# Side-chain swaps in a minibinder against a Hydroidolina phosphatase

The target is the low molecular weight phosphotyrosine protein phosphatase from Hydroidolina.

Target sequence: MVEKSVLFVCLGNICRSTMAEAVFRHIISTRSDLQCWKVDSCGTSYYNNGNDPDYRTLDTLRMHGINSYTHKARQISKLDFDRFKWIFVMDSSNYKTVKSLLPKSSNNNLFLLRFYDPDKEEVNPSIIDPYDNGRDCFELCYQQCLKSINNFLAKEFN

Starting binder, 64 residues: VSDREAWRAYRRLYAAAERRVASLPPERGREILRALRRQVQEEVFDGEIEDAAALTLDDFDLPF

The structures and binding effects below may be plausible, but all were computed and none measured.

## Mutant 1: Y10F + Y14F

Y10F + Y14F appeared inconsequential for predicted binding, so the starting design remained the reference, the best design so far. Both swaps removed a hydroxyl from the binder's first helix. Y10 had rested against target F115 and hydrogen-bonded to its backbone, whereas F10 kept only the packing. Y14 had merely grazed target K155, and F14 made no lasting contact. Binder R37 picked up a bond to the F115 backbone, perhaps offsetting the loss.

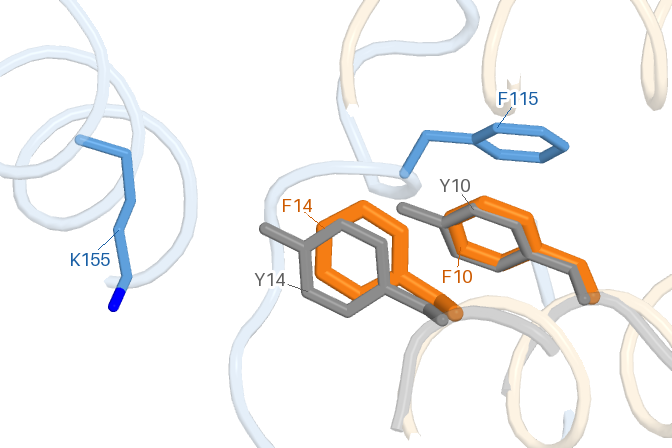
Y10F + Y14F near target F115 and K155, with old side chains in gray, new ones in orange and target residues in blue. Each close-up shows one of several predicted models, with close polar atoms joined by dashes; the description keeps to bonds found in a majority of the models.

## Mutant 2: R38P

Swapping in R38P made for a weaker predicted binder. R38, in the binder's second helix, had lain against target F111. With proline there, the binder could not be placed reliably on the target. Proline lacks the backbone NH that a helix needs, so it may have distorted this one.

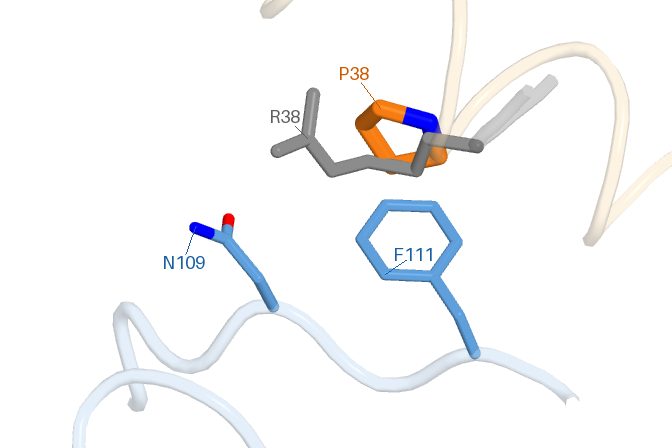
R38P with target N109 and F111.

## Mutant 3: Q41F

The computed effect of Q41F on binding was unfavorable. From the second helix, Q41 had packed against target Y95, F111 and F115 while hydrogen-bonding to the backbones of L110 and L112. F41 touched Y95, L112 and F115 but lost F111 and both bonds. A greasy ring might seem suited to these aromatic neighbors, but it was probably too bulky or rigid to fit well.

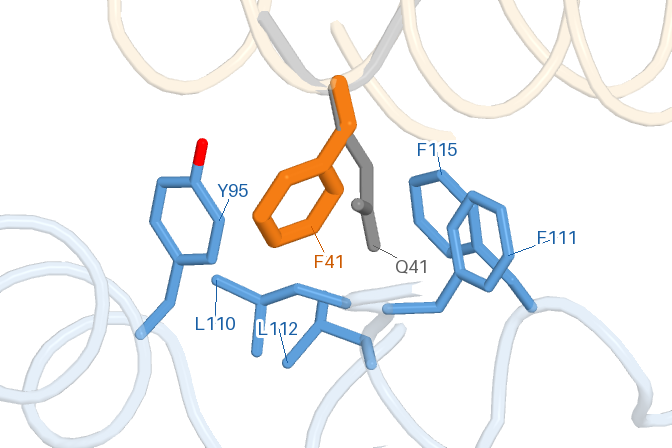
Q41F among target Y95, L110, F111, L112 and F115.

## Mutant 4: R34F + R38P

R34F + R38P appeared highly detrimental to modelled binding. In the reference, binder R34 leaned on target W86 and F111 and formed a salt bridge with E156, while R38 also touched F111. The mutant gave no trustworthy bound structure. Phenylalanine cannot form that salt bridge, which may have compounded the harm already seen with proline alone.

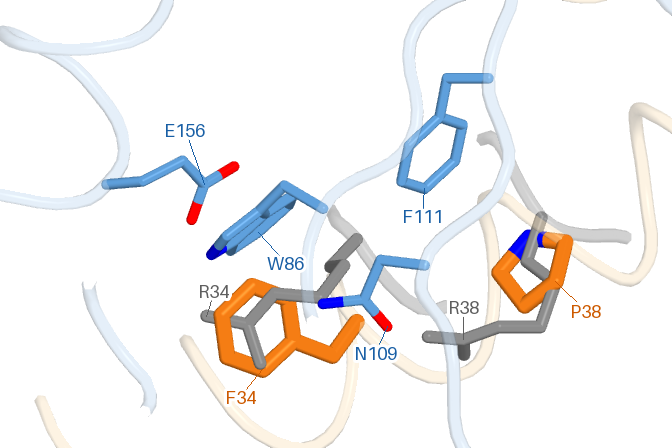
R34F + R38P with target W86, N109, F111 and E156.

## Mutant 5: R4G + Q41R

With R4G + Q41R swapped in, the binder ended up far weaker in the prediction. R4 had only brushed target V123, whereas Q41 had been nestled among Y95, F111 and F115. The mutant's placement was too uncertain to read new contacts from. A long, charged arginine could be awkward in that hydrophobic pocket, though glycine could also have loosened the first helix.

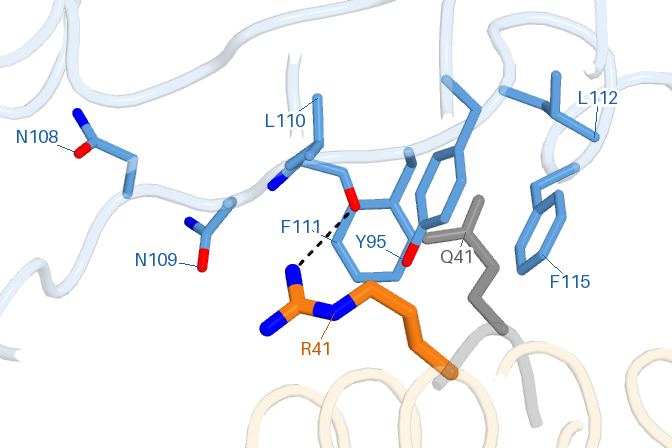
Q41R near target Y95, L110, F111, L112 and F115.

## Mutant 6: D3E + R37K

D3E + R37K had a favorable effect on predicted binding and became the reference. Near the start of the first helix, E3 kept the hydrogen bond to target S92, though not the packing D3 had against P125. In the second helix, K37 lay across target F111, F115 and Y116 as arginine had, but gave up a hydrogen bond to Y116 and a salt bridge to E156. These losses do not explain the gain, and neither swap can be credited alone.

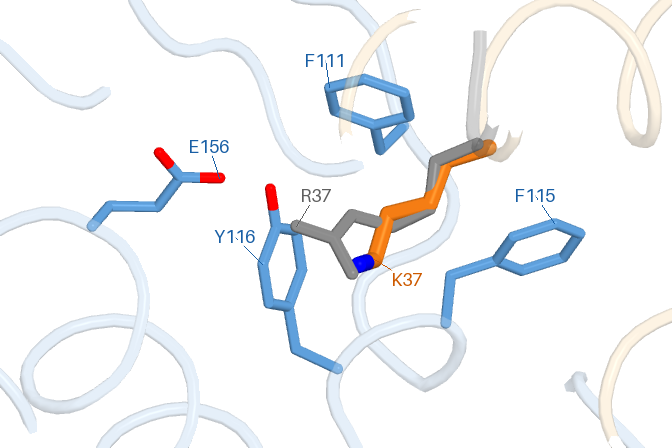
R37K with target F111, F115, Y116 and E156.

## Mutant 7: W7Y + V40T

W7Y + V40T appeared beneficial to computed binding and was carried forward into the reference. Binder W7 had packed against target R114, F115, V123 and P125 and hydrogen-bonded to the E122 backbone. Y7 kept that packing, added E122 and N124, and bonded to the R114 backbone instead. V40 had scarcely reached target F115, and T40 had no steady partner, while binder K37 gained a bond to the F115 backbone. The slimmer tyrosine may have settled better against the target's loop, although T40 could have contributed too.

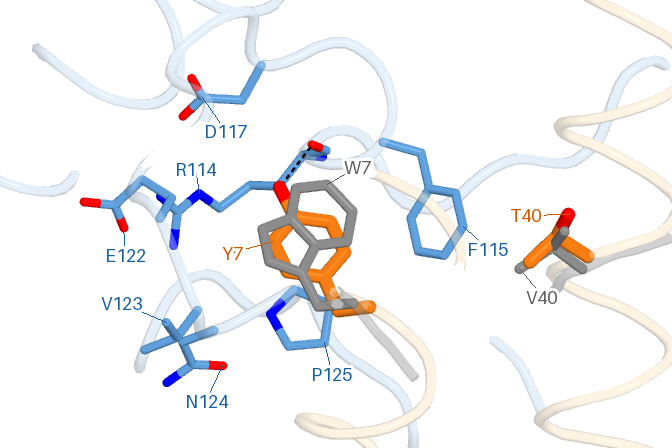
W7Y + V40T with target R114, F115, D117 and E122 through P125.

## Mutant 8: R11Y + K37Y

Swapping in R11Y + K37Y left a much weaker predicted binder. R11, in the first helix, had hydrogen-bonded to the backbones of target D117 and D119, and K37 had stretched over F111, F115 and Y116. No dependable pose emerged for the mutant. Both positions traded a flexible, positive side chain for a stiff ring, and either could have spoiled the fit.

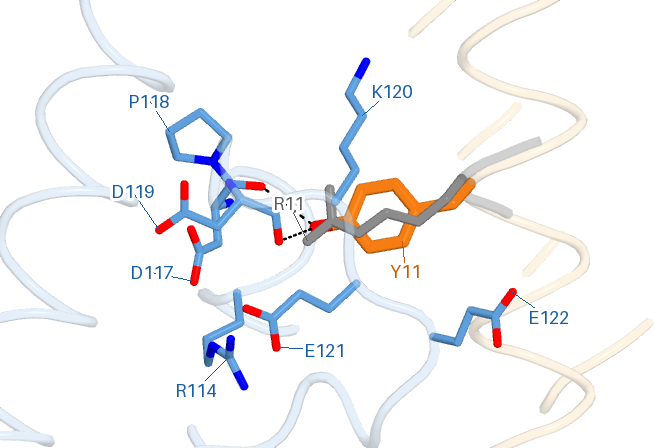
R11Y beside target R114 and D117 through E122.

## Mutant 9: R38P

On the updated reference, the modelled effect of R38P was strongly unfavorable. Here binder R38 had hydrogen-bonded to target N109 as well as touching F111. Proline again left the bound position uncertain, suggesting that the earlier gains could not make up for a disrupted second helix.

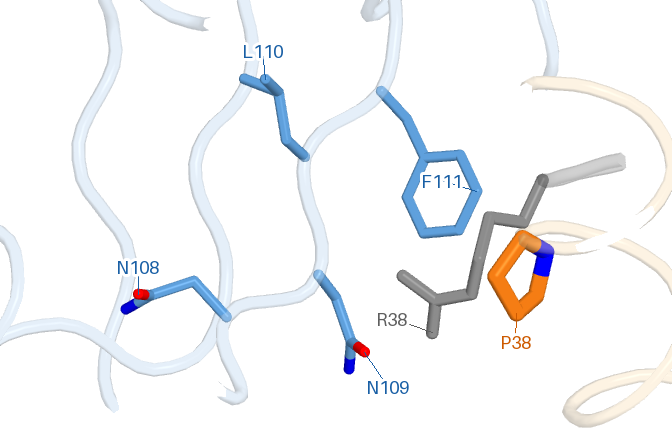
R38P with target N108, N109, L110 and F111.

## Mutant 10: Y7W + K37R

Y7W + K37R, which restored two starting residues, appeared very detrimental to predicted binding. W7 bonded to the target's E122 backbone instead of R114's and lost tyrosine's packing against E122 and N124. R37 regained its bond to Y116 and salt bridge to E156, but lacked lysine's bond to the F115 backbone. The result supported Y7 and K37 as a pair, and showed that an extra salt bridge need not mean a better design.

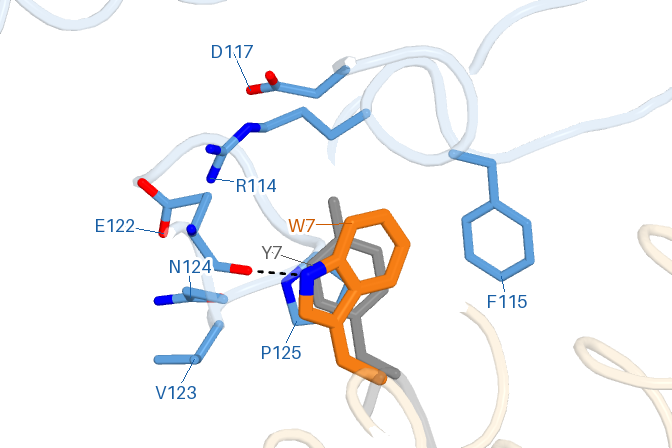
Y7W with target R114, F115, D117 and E122 through P125.

## Mutant 11: Q41E

With Q41E swapped in, the binder was expected to be far weaker. E41 packed against target F111, L112 and F115 and kept a bond to the L112 backbone, but lost Y95 and the bond to L110. Binder R38 also slipped off F111. Glutamate is shaped much like glutamine, so the likely cost was burying a negative charge and losing the amide's hydrogen-bond donor.

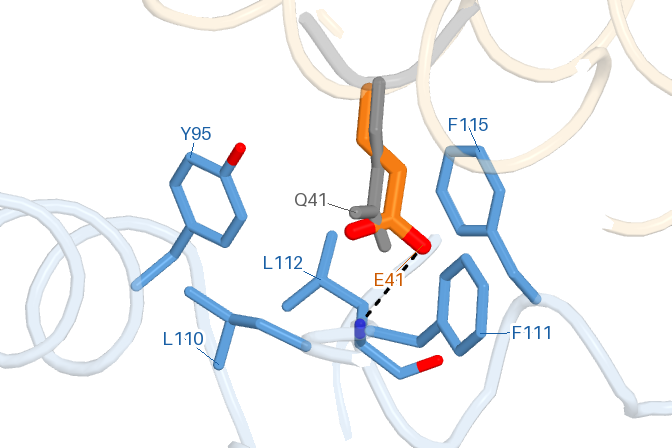
Q41E among target Y95, L110, F111, L112 and F115.

## Mutant 12: Q41L

The predicted effect of Q41L was strongly favorable, making this mutant the reference. Leucine gave up glutamine's backbone hydrogen bonds but packed against target Y95, F111, L112 and F115 together. Elsewhere, binder D46 came to rest on Y95 and R34 on E156, while K37 lost its bond to F115 and R38 its contact with F111. The pocket seemed to prefer a medium-sized hydrophobic side chain, which could fill it without burying a polar group or forcing in a ring.

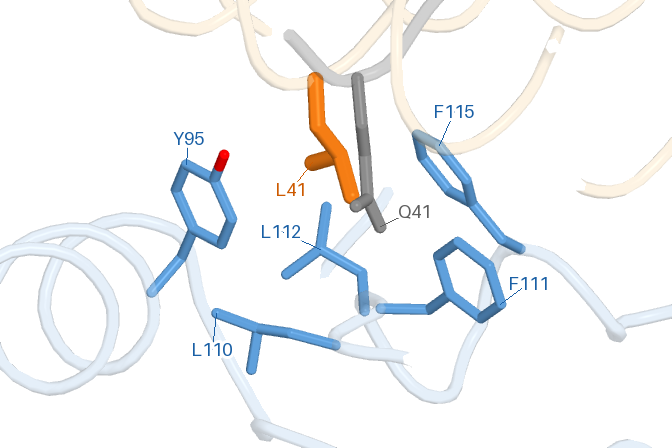
Q41L among target Y95, L110, F111, L112 and F115.

## Mutant 13: Y7F + D46R

Y7F + D46R appeared detrimental to modelled binding. F7 kept tyrosine's packing against target F115 and E122 through P125 but, lacking the hydroxyl, lost the bond to the R114 backbone. In the binder's loop after the second helix, D46 had touched target Y95, whereas R46 found no stable partner. Either loss could account for the decline.

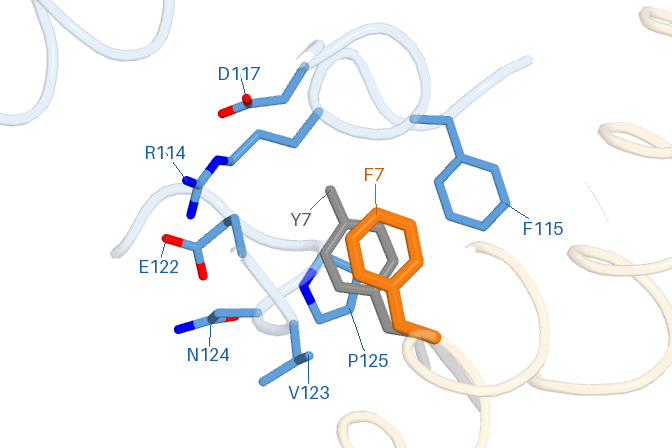
Y7F with target R114, F115, D117 and E122 through P125.

## Mutant 14: E3M + R38Q

Swapping in E3M + R38Q produced a far weaker binder in the computation. M3 still touched target P125, as E3 did in this reference, but lost the hydrogen bond to S92. Q38 packed against target F111 instead of bonding to N109 as arginine had. Binder R11 and R34 also stopped packing against K120 and E156, respectively. The lost polar links probably mattered, though their shares could not be separated.

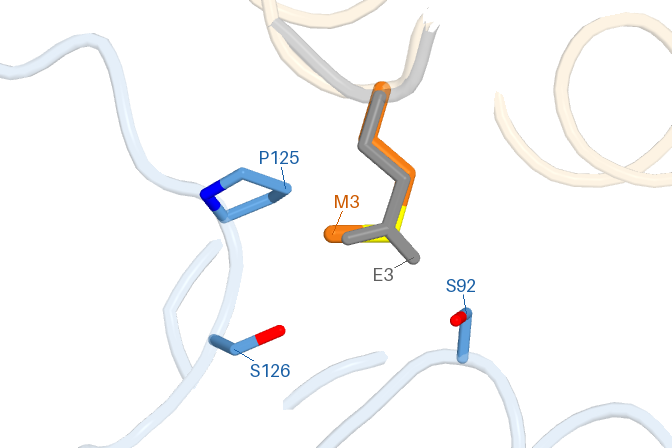
E3M with target S92, P125 and S126.

## Mutant 15: Y10F

By itself, Y10F had an unfavorable effect on predicted binding. The ring stayed against target F115, but the bond to its backbone vanished, and binder R34 no longer packed against E156. The hydroxyl therefore seemed useful here. Its removal had been tolerated in mutant 1, alongside Y14F and a new bond from R37 to that same backbone, so its value may depend on its neighbors.

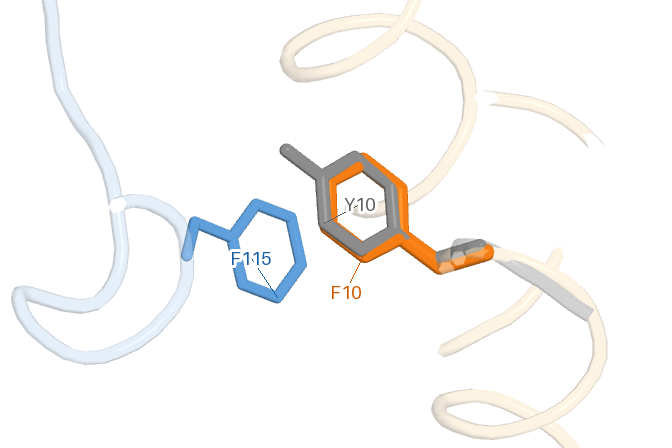
Y10F beside target F115.

## Mutant 16: R11K + L41E

R11K + L41E appeared highly detrimental to computed binding. K11 preserved arginine's bonds to the backbones of target D117 and D119 but lost its packing against K120. E41 touched target Y95, F111 and F115, replacing leucine's packing against L112 with a backbone hydrogen bond. Binder T40 gained contact with F115, while E3 and D46 lost P125 and Y95. Given mutant 11, the charge in the pocket was the likelier cause, though lysine was never tested alone at position 11.

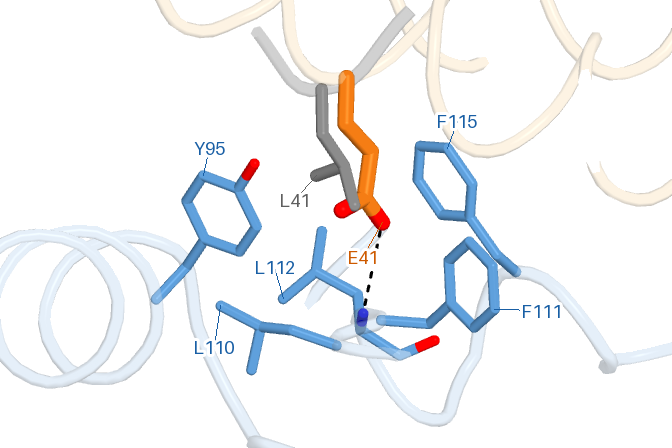
L41E among target Y95, L110, F111, L112 and F115.

## Mutant 17: Y7V + R11L

With Y7V + R11L swapped in, the binder ended up much weaker in the prediction. V7 reached only target P125, losing tyrosine's wider packing and its bond to R114. L11 still touched target K120 but could not hydrogen-bond to D117 or D119, and binder F45 lost contact with L112. These shorter, nonpolar side chains probably left the first helix with little grip on the target's loop.

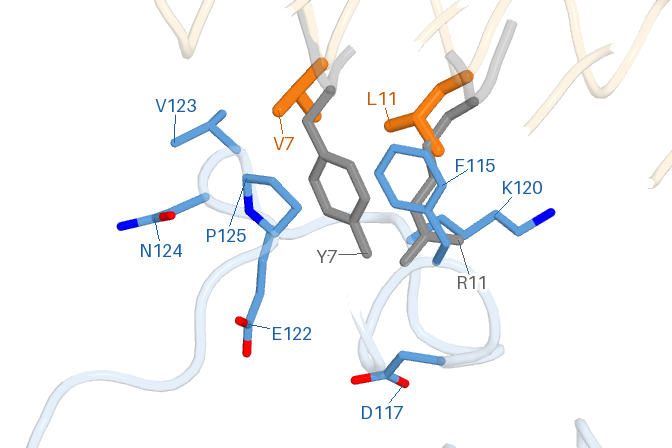
Y7V + R11L with target F115, D117, K120 and E122 through P125.

## What the target wants from a binder

The best design was mutant 12, which carried D3E + W7Y + R37K + V40T + Q41L relative to the start. It was predicted to bind far better than the starting design, with a confidently modelled interface.

Final binder: VSEREAYRAYRRLYAAAERRVASLPPERGREILRALKRQTLEEVFDGEIEDAAALTLDDFDLPF

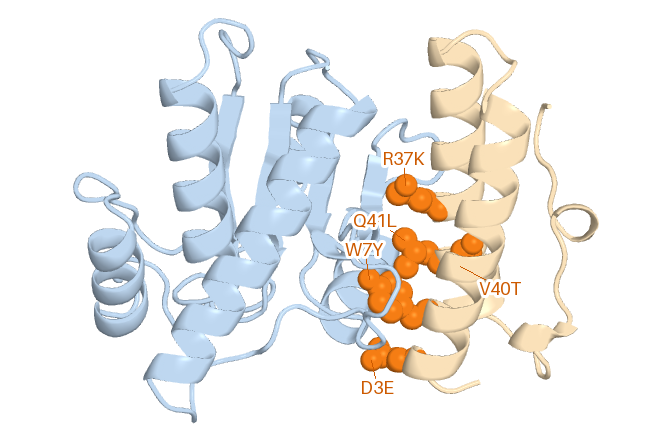
The final complex, with the target in pale blue, the binder in pale orange and side chains that differ from the start as orange spheres.

The predictions favored a hydrophobic center around target F115, which was touched by binder positions 7, 10, 37, 41 and 45. The clearest preference was for leucine at 41, in the pocket formed by target Y95, F111, L112 and F115. Glutamine, phenylalanine and glutamate all fared worse there. Lysine at 37 lay over the neighboring aromatics in the best design, although its benefit was never isolated.

Along the first helix, the predictions favored side chains that both packed and reached the target's backbone: tyrosine at 7 for R114, tyrosine at 10 for F115, and arginine at 11 for D117 and D119. Of these, only position 10 was tested alone. Polar links completed the best design, from binder E3 to target S92, R34 to E156 and R38 to N109, with untested salt bridges from E18 to K155 and E42 to K99.

The predictions argued most directly against proline at 38 and a negative charge or bulky ring at 41. Paired swaps also cautioned against arginine at 41, tyrosines at 11 and 37, and short nonpolar side chains at 7 and 11.